Side-chain edits at the interface of a nanobody and a DUF721 protein

The starting design is a nanobody (VHH) of 122 residues, modelled against a DUF721 domain-containing protein from Acidihalobacter, or possibly one domain of it. All structures and binding effects described here are computed, and none is measured.

Target sequence: MRKINSFLPTELLAQASRYDVITQLLRASLPERLAQHAWYGGTLGEHIIVITDSGNWVTPLRFEQASILAHLRNEAGINAVRISIKVSPDPIPSER

Starting nanobody: QVQLVESGGGSVQPGESLRLSCQASGRISNIAVGAWYRQAPGKQRELVARILSDGLPRYGDSAWGRFTISRDNTRNTVYLQMTSLNVEDTAVYYCNGLIRDLDRGGRIVEYWGRGTQVTVSS

Here is the predicted structure of the unmutated complex.
Amino acid sequence: MRKINSFLPTELLAQASRYDVITQLLRASLPERLAQHAWYGGTLGEHIIVITDSGNWVTPLRFEQASILAHLRNEAGINAVRISIKVSPDPIPSER
Amino acid sequence: QVQLVESGGGSVQPGESLRLSCQASGRISNIAVGAWYRQAPGKQRELVARILSDGLPRYGDSAWGRFTISRDNTRNTVYLQMTSLNVEDTAVYYCNGLIRDLDRGGRIVEYWGRGTQVTVSS
Repeated sequence: MRKINSFLPTELLAQASRYDVITQLLRASLPERLAQHAWYGGTLGEHIIVITDSGNWVTPLRFEQASILAHLRNEAGINAVRISIKVSPDPIPSER
Repeated sequence: QVQLVESGGGSVQPGESLRLSCQASGRISNIAVGAWYRQAPGKQRELVARILSDGLPRYGDSAWGRFTISRDNTRNTVYLQMTSLNVEDTAVYYCNGLIRDLDRGGRIVEYWGRGTQVTVSS
């Protein structure tokens, strides 16, 4: 795998693209109704941060933890042991 | 360059079956996620099914119980077996993939096929 720095047109665009791709991978591991309410929020320690737009989705997302962890490990190389769920009514960062 | 090519579409009568195929060509490492979407005239594109690299399928509401998604990793191909077709299944079916593209530094890139028409009419 090539380093991100060797692909510079911009490091900021590359990072934003990576979060978008990981969100797509995350959503692919979920039932469709739930997928529309999940975004990748990065990692913190050994946790994958999953952002959702309503508290109603916290429990269903928790039930999908094993699927999320396995898929992101296999396809994104993210080695985490749990998910951390954060509720944000506006989950998309304002500038990307 | 990577391309997704659909095949297997056509015209059938209600109750019949079709099998769609989508082959990824180009220099790819793997298909991380394969998917089928469909769009009927005047309607929004909707997910029919998706399948992870390990074979785990997920289905949209329109497919539940009647359609089966599968994949052959040695041929870089994703299939959609459609049974018990009815008139509401008439649509253009699009292959979609999150594909690790070796010509793009091994990054995962989203690709779409051109679509294949499925028409169900009596």

Residues are numbered sequentially along each chain, not by an antibody scheme. The nanobody sits on a largely helical surface. In CDR1, N30 and A32 meet target E75, while V33 rests on target A28. In CDR2, R50 touches target A28 and forms a salt bridge with target E32, against which framework L47 also lies. Binder L52 covers target A28 and H71, S53 hydrogen-bonds to target E75, and R58 runs along target S29, L30 and P31 and pairs with target E64. In CDR3, L98 and I108 together cover target V21, Q24 and L25, and R100 bonds to the backbone of target E75.

Every edit is to the nanobody. Each mutant is made from, and compared with, the best design so far, called the reference.

(1) With S53V, predicted affinity falls sharply. The serine hydrogen-bonds to target E75, whereas the mutant cannot be placed on the target with confidence. A branched, nonpolar side chain is probably a poor neighbour for a carboxylate, although no reliable structure confirms this.

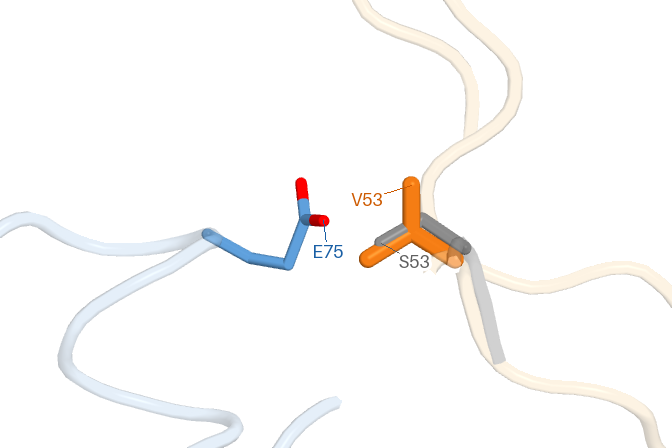
S53V beside target E75, overlaid on the reference pose, with the old side chain gray, the new one orange and target residues blue. These views use one predicted model apiece and draw its polar contacts as dashes; the text counts only contacts that most of the models share.

(2) S53G is predicted to be harmless, though it brings no gain. Glycine gives up the hydrogen bond and only grazes target E75. The serine's bond therefore seems to be worth little, and its loss alone is unlikely to explain the result with valine.

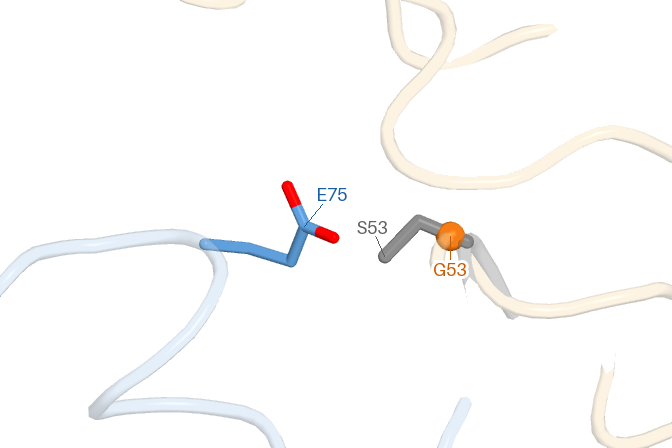
S53G and target E75.

(3) Computed binding goes up with S53R. In place of the serine's hydrogen bond, the arginine lies against target E75 and forms a salt bridge with it. A long, positive side chain complements this acid, which plausibly accounts for the gain. This mutant becomes the reference.

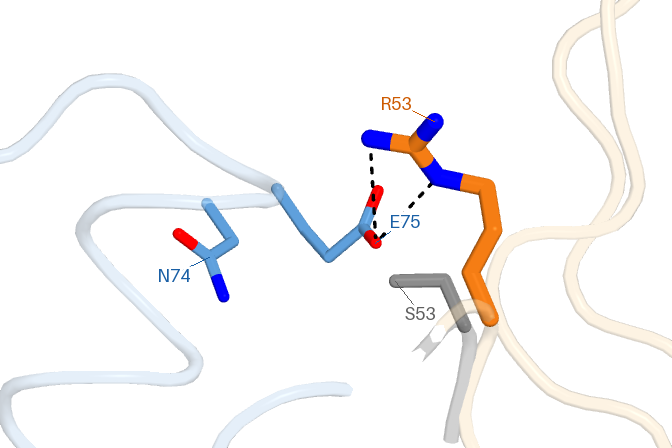
S53R with target N74 and E75.

(4) The mutant carrying R53S and L98Y ranks far lower. Position 53 returns from a salt bridge to a hydrogen bond with target E75, and binder N30 regains its own bond to that residue. The tyrosine keeps the leucine's contact with target Q24 but loses target L25. R53S alone merely restores the starting design, so the size of the drop suggests that tyrosine adds a penalty.

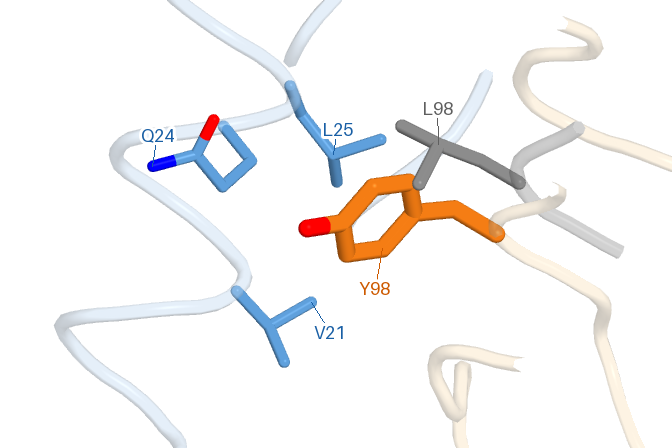
L98Y with target V21, Q24 and L25.

(5) L52F together with L98N is predicted to be very harmful. In the reference, L52 covers target A28 and H71, and L98 covers target Q24 and L25; the mutant has no dependable pose. A rigid ring may crowd the first site and a polar amide may suit the second poorly, but the two effects cannot be separated.

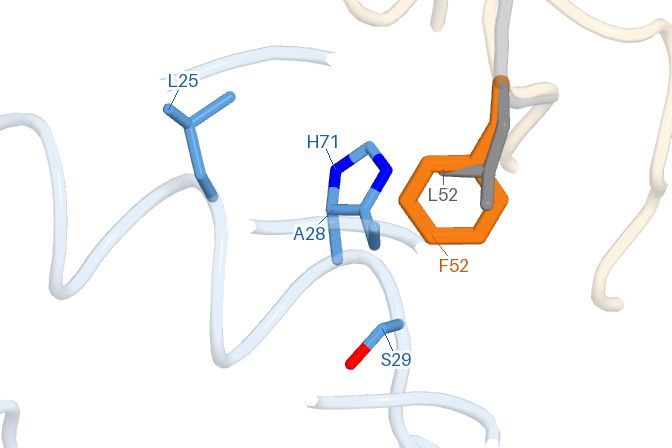
L52F overlaid on the reference pose, with target L25, A28, S29 and H71.

(6) For V33Y with L98V, predicted affinity is much lower. The tyrosine extends from target A28 onto Q24 and L25. Position 98 exchanges target Q24 for V21 while keeping L25, and binder I108 loses its contact with target L25. The broader reach of the ring may disturb the CDR3 packing, though neither edit can be blamed individually.

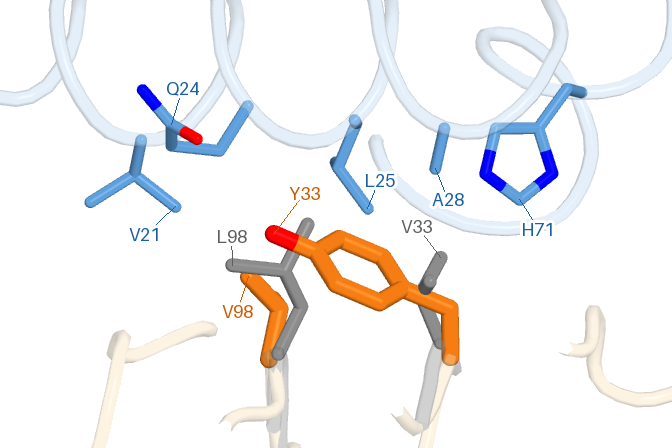
V33Y and L98V with target V21, Q24, L25, A28 and H71, the reference binder overlaid on the new pose.

(7) Computed binding goes down steeply when R50Y is combined with E110D. In the reference, R50 touches target A28 and pairs with target E32, while E110 in CDR3 hydrogen-bonds to target Q24. No reliable pose emerges for the mutant. Tyrosine cannot form the salt bridge and aspartate has a shorter reach, so either edit could be responsible.

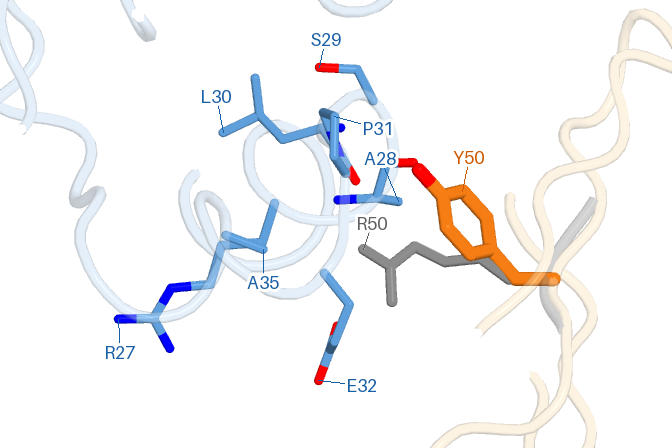
R50Y overlaid on the reference pose, with target R27 to E32 and A35.

(8) R50F with E110N also ranks far lower. The same contacts with target A28, E32 and Q24 are at stake, and the mutant's placement is again uncertain. Both pairs of edits remove the charge facing target E32 and shorten residue 110, so the comparison does not show which matters more.

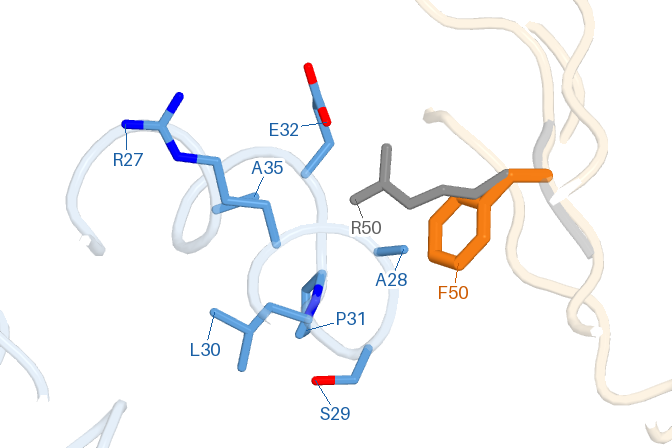
R50F overlaid on the reference pose, with target R27 to E32 and A35.

(9) With E110S alone, predicted affinity falls. The serine only brushes target Q24, where the glutamate made a hydrogen bond. Elsewhere, binder I108 gains contact with target E75, R53 no longer lies against that residue, and R58 loses its salt bridge to target E64. Position 110 appears to need the length to reach its partner.

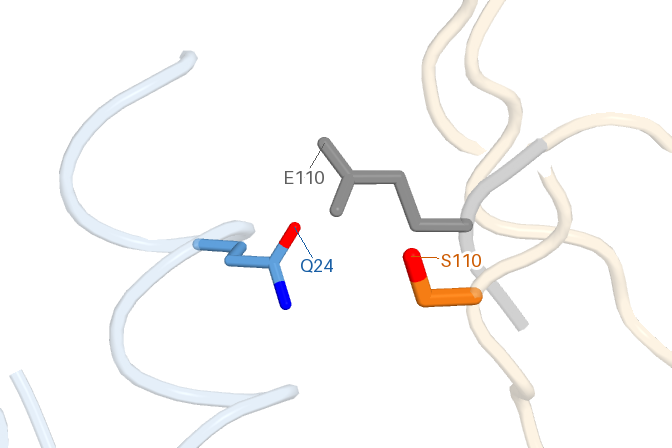
E110S and target Q24.

(10) V33P is predicted to be strongly harmful. The valine rests on target A28, but the proline mutant yields no trustworthy arrangement. Proline restricts the backbone and removes an amide hydrogen, so it may distort this end of CDR1; the contacts alone do not explain the loss.

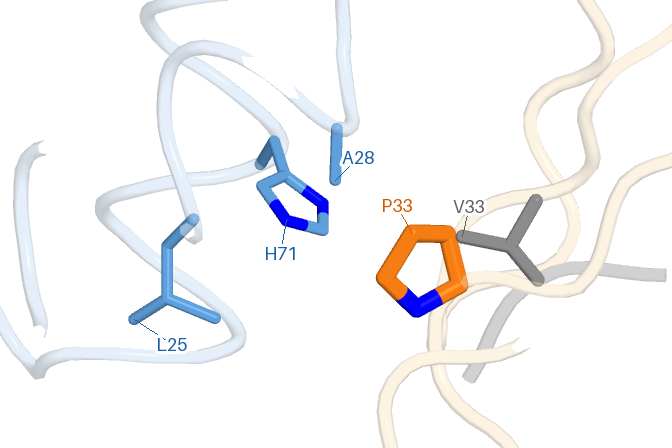
V33P with target L25, A28 and H71.

(11) D54N leaves computed binding essentially unchanged. The CDR2 aspartate scarcely reaches target N74, and the asparagine makes no lasting contact. The charge at this peripheral position seems to matter little, and the edit is not carried forward.

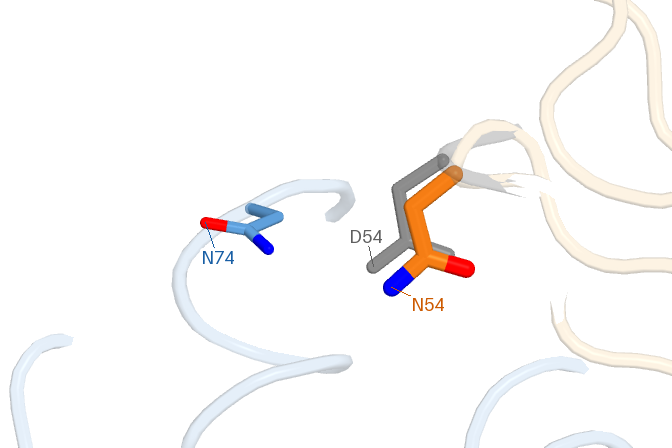
D54N and target N74.

(12) Predicted affinity is far lower with R100L. In the reference, the arginine holds target E75 through both a backbone hydrogen bond and a salt bridge. A leucine side chain can supply neither, and the mutant's pose is unresolved. As at position 53, the target's acid appears to favor a positive partner.

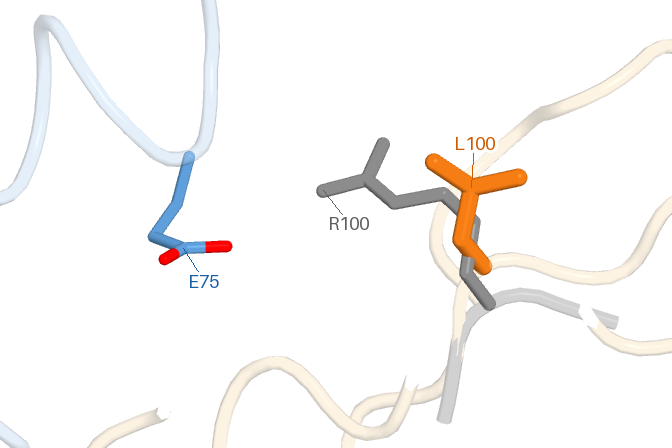
R100L and target E75.

(13) The pair R53Y and I108L sends computed binding sharply down. The reference has R53 paired with target E75 and I108 seated on target V21 and L25, while the mutant lacks a credible pose. Losing the charge is a likely cost, but the altered branching at position 108 may also contribute.

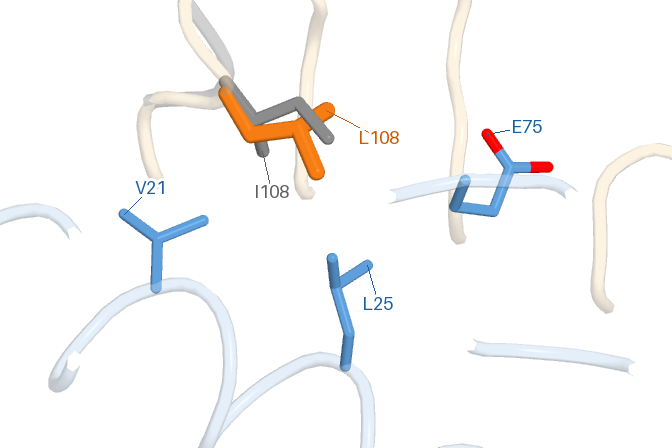
I108L overlaid on the reference pose, with target V21, L25 and E75.

(14) A32P with R53S ranks lower. The proline touches target E75, as the alanine did, while the serine trades the salt bridge for a hydrogen bond. Binder I108 also loses contact with target L25. Reverting position 53 could account for the decline by itself, so there is no clear evidence against the proline.

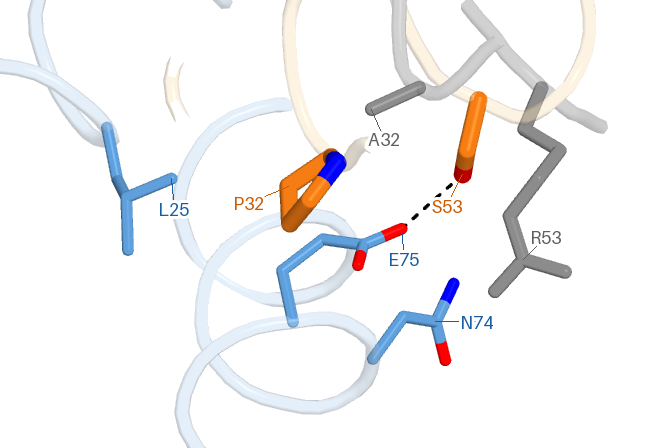
A32P and R53S with target L25, N74 and E75.

(15) When R53S is combined with E110N, predicted affinity falls a long way. The edits remove the arginine paired with target E75 and the glutamate bonded to target Q24, and no convincing pose remains. The drop exceeds that expected from the reversion alone, again suggesting that a shorter residue at 110 is unfavorable.

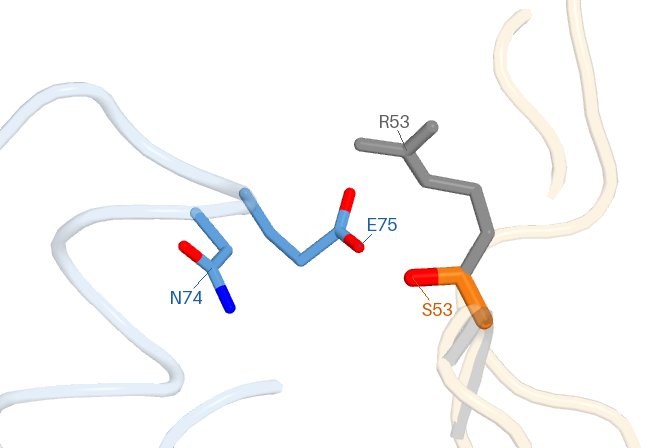
R53S overlaid on the reference pose, with target N74 and E75.

(16) R58W is predicted to be very harmful. The arginine lies along target L30 and P31, hydrogen-bonds to target S67 and the backbone of S29, and pairs with target E64. The mutant cannot be positioned reliably. Tryptophan's fused rings may simply be too bulky to fit against this target loop.

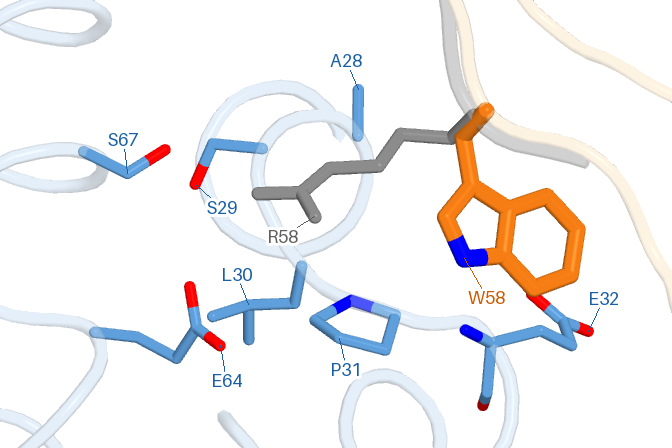
R58W overlaid on the reference pose, with target A28 to E32, E64 and S67.

(17) The L52H mutant ranks far lower. Leucine covers target A28 and H71, whereas histidine gives no well-defined complex. A short, rigid, polar ring may be unable to reproduce that aliphatic packing, a reading consistent with the earlier mutant containing L52F.

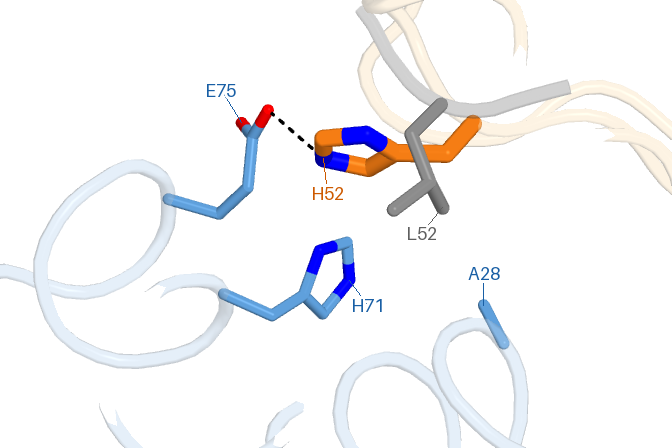
L52H with target A28, H71 and E75.

(18) With L52R, predicted affinity rises. The arginine keeps the contacts with target A28 and H71 and adds a hydrogen bond to target S29. Its flexible stem probably stands in for leucine while its tip reaches a polar partner. Binder R50 gains a hydrogen bond to target Q24 but approaches the like charge of target R27. Binder I108 gains packing against target E75, A32 and R53 lose theirs, and R58 loses its salt bridge to target E64. This mutant becomes the reference.

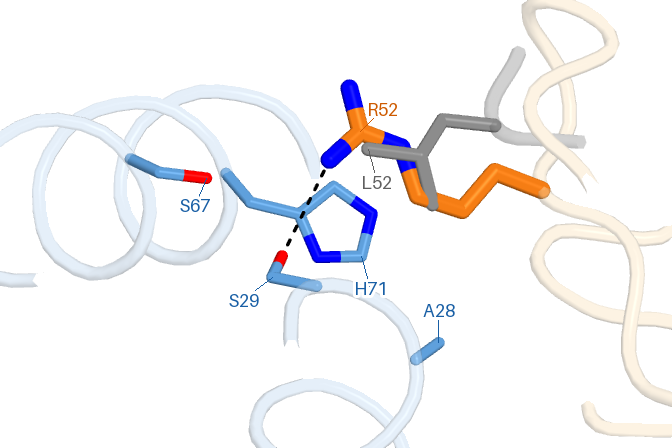
L52R with target A28, S29, S67 and H71.

(19) A32P together with R58H is predicted to be helpful. The proline rests against target E75, which the alanine now only skims, as it does target L25. The histidine replaces a hydrogen bond to the backbone of target S29 with bonds to the backbone of target A28 and L30, and lies against target S29, L30 and P31. A compact polar ring seems to suit this loop, although the credit cannot be divided between the edits. Binder R52 gains a hydrogen bond to target S67, and E110 forms one to target Q24. Binder R50 now packs against target R27 without the close approach of charges and releases target Q24, while I108 leaves target E75. Both edits are kept.

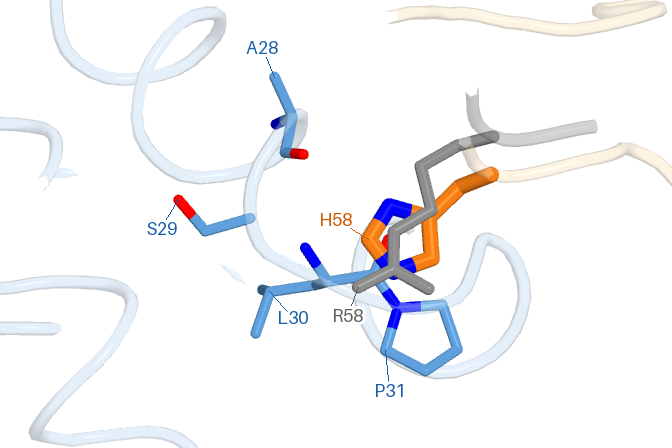
R58H with target A28, S29, L30 and P31.

This last mutant is the best design overall. It differs from the start by A32P, L52R, S53R and R58H, its predicted affinity is far higher, and its interface is modelled with confidence.

Final nanobody: QVQLVESGGGSVQPGESLRLSCQASGRISNIPVGAWYRQAPGKQRELVARIRRDGLPHYGDSAWGRFTISRDNTRNTVYLQMTSLNVEDTAVYYCNGLIRDLDRGGRIVEYWGRGTQVTVSS

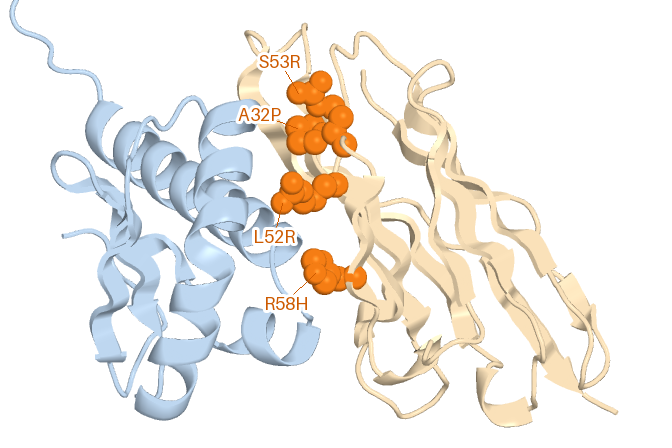
The final complex, with the target pale blue, the binder pale orange and the side chains that differ from the start shown as orange spheres.

The predictions favor a binder that meets the target's acids with positive charge: R53 and R100 at target E75, and R50 at target E32, although position 50 is never edited alone. Over target A28 and H71, they favor a flexible side chain at 52, best of all an arginine that also reaches target S29 and S67. Along the target's L30 and P31 loop, they favor a compact hydrogen-bonding histidine at 58, tested only together with proline at 32. The aliphatic V33, L98 and I108 are best retained over target A28, Q24, L25 and V21, as is a glutamate at 110 long enough to reach target Q24, despite the nearby like charge of target D20.

The changes to avoid, on these predictions, are valine at 53, leucine at 100, proline at 33, histidine at 52, tryptophan at 58 and shorter side chains at 110. Tyrosine or phenylalanine at 33, 50, 52, 53 or 98 is also suspect, though that evidence comes only from paired edits.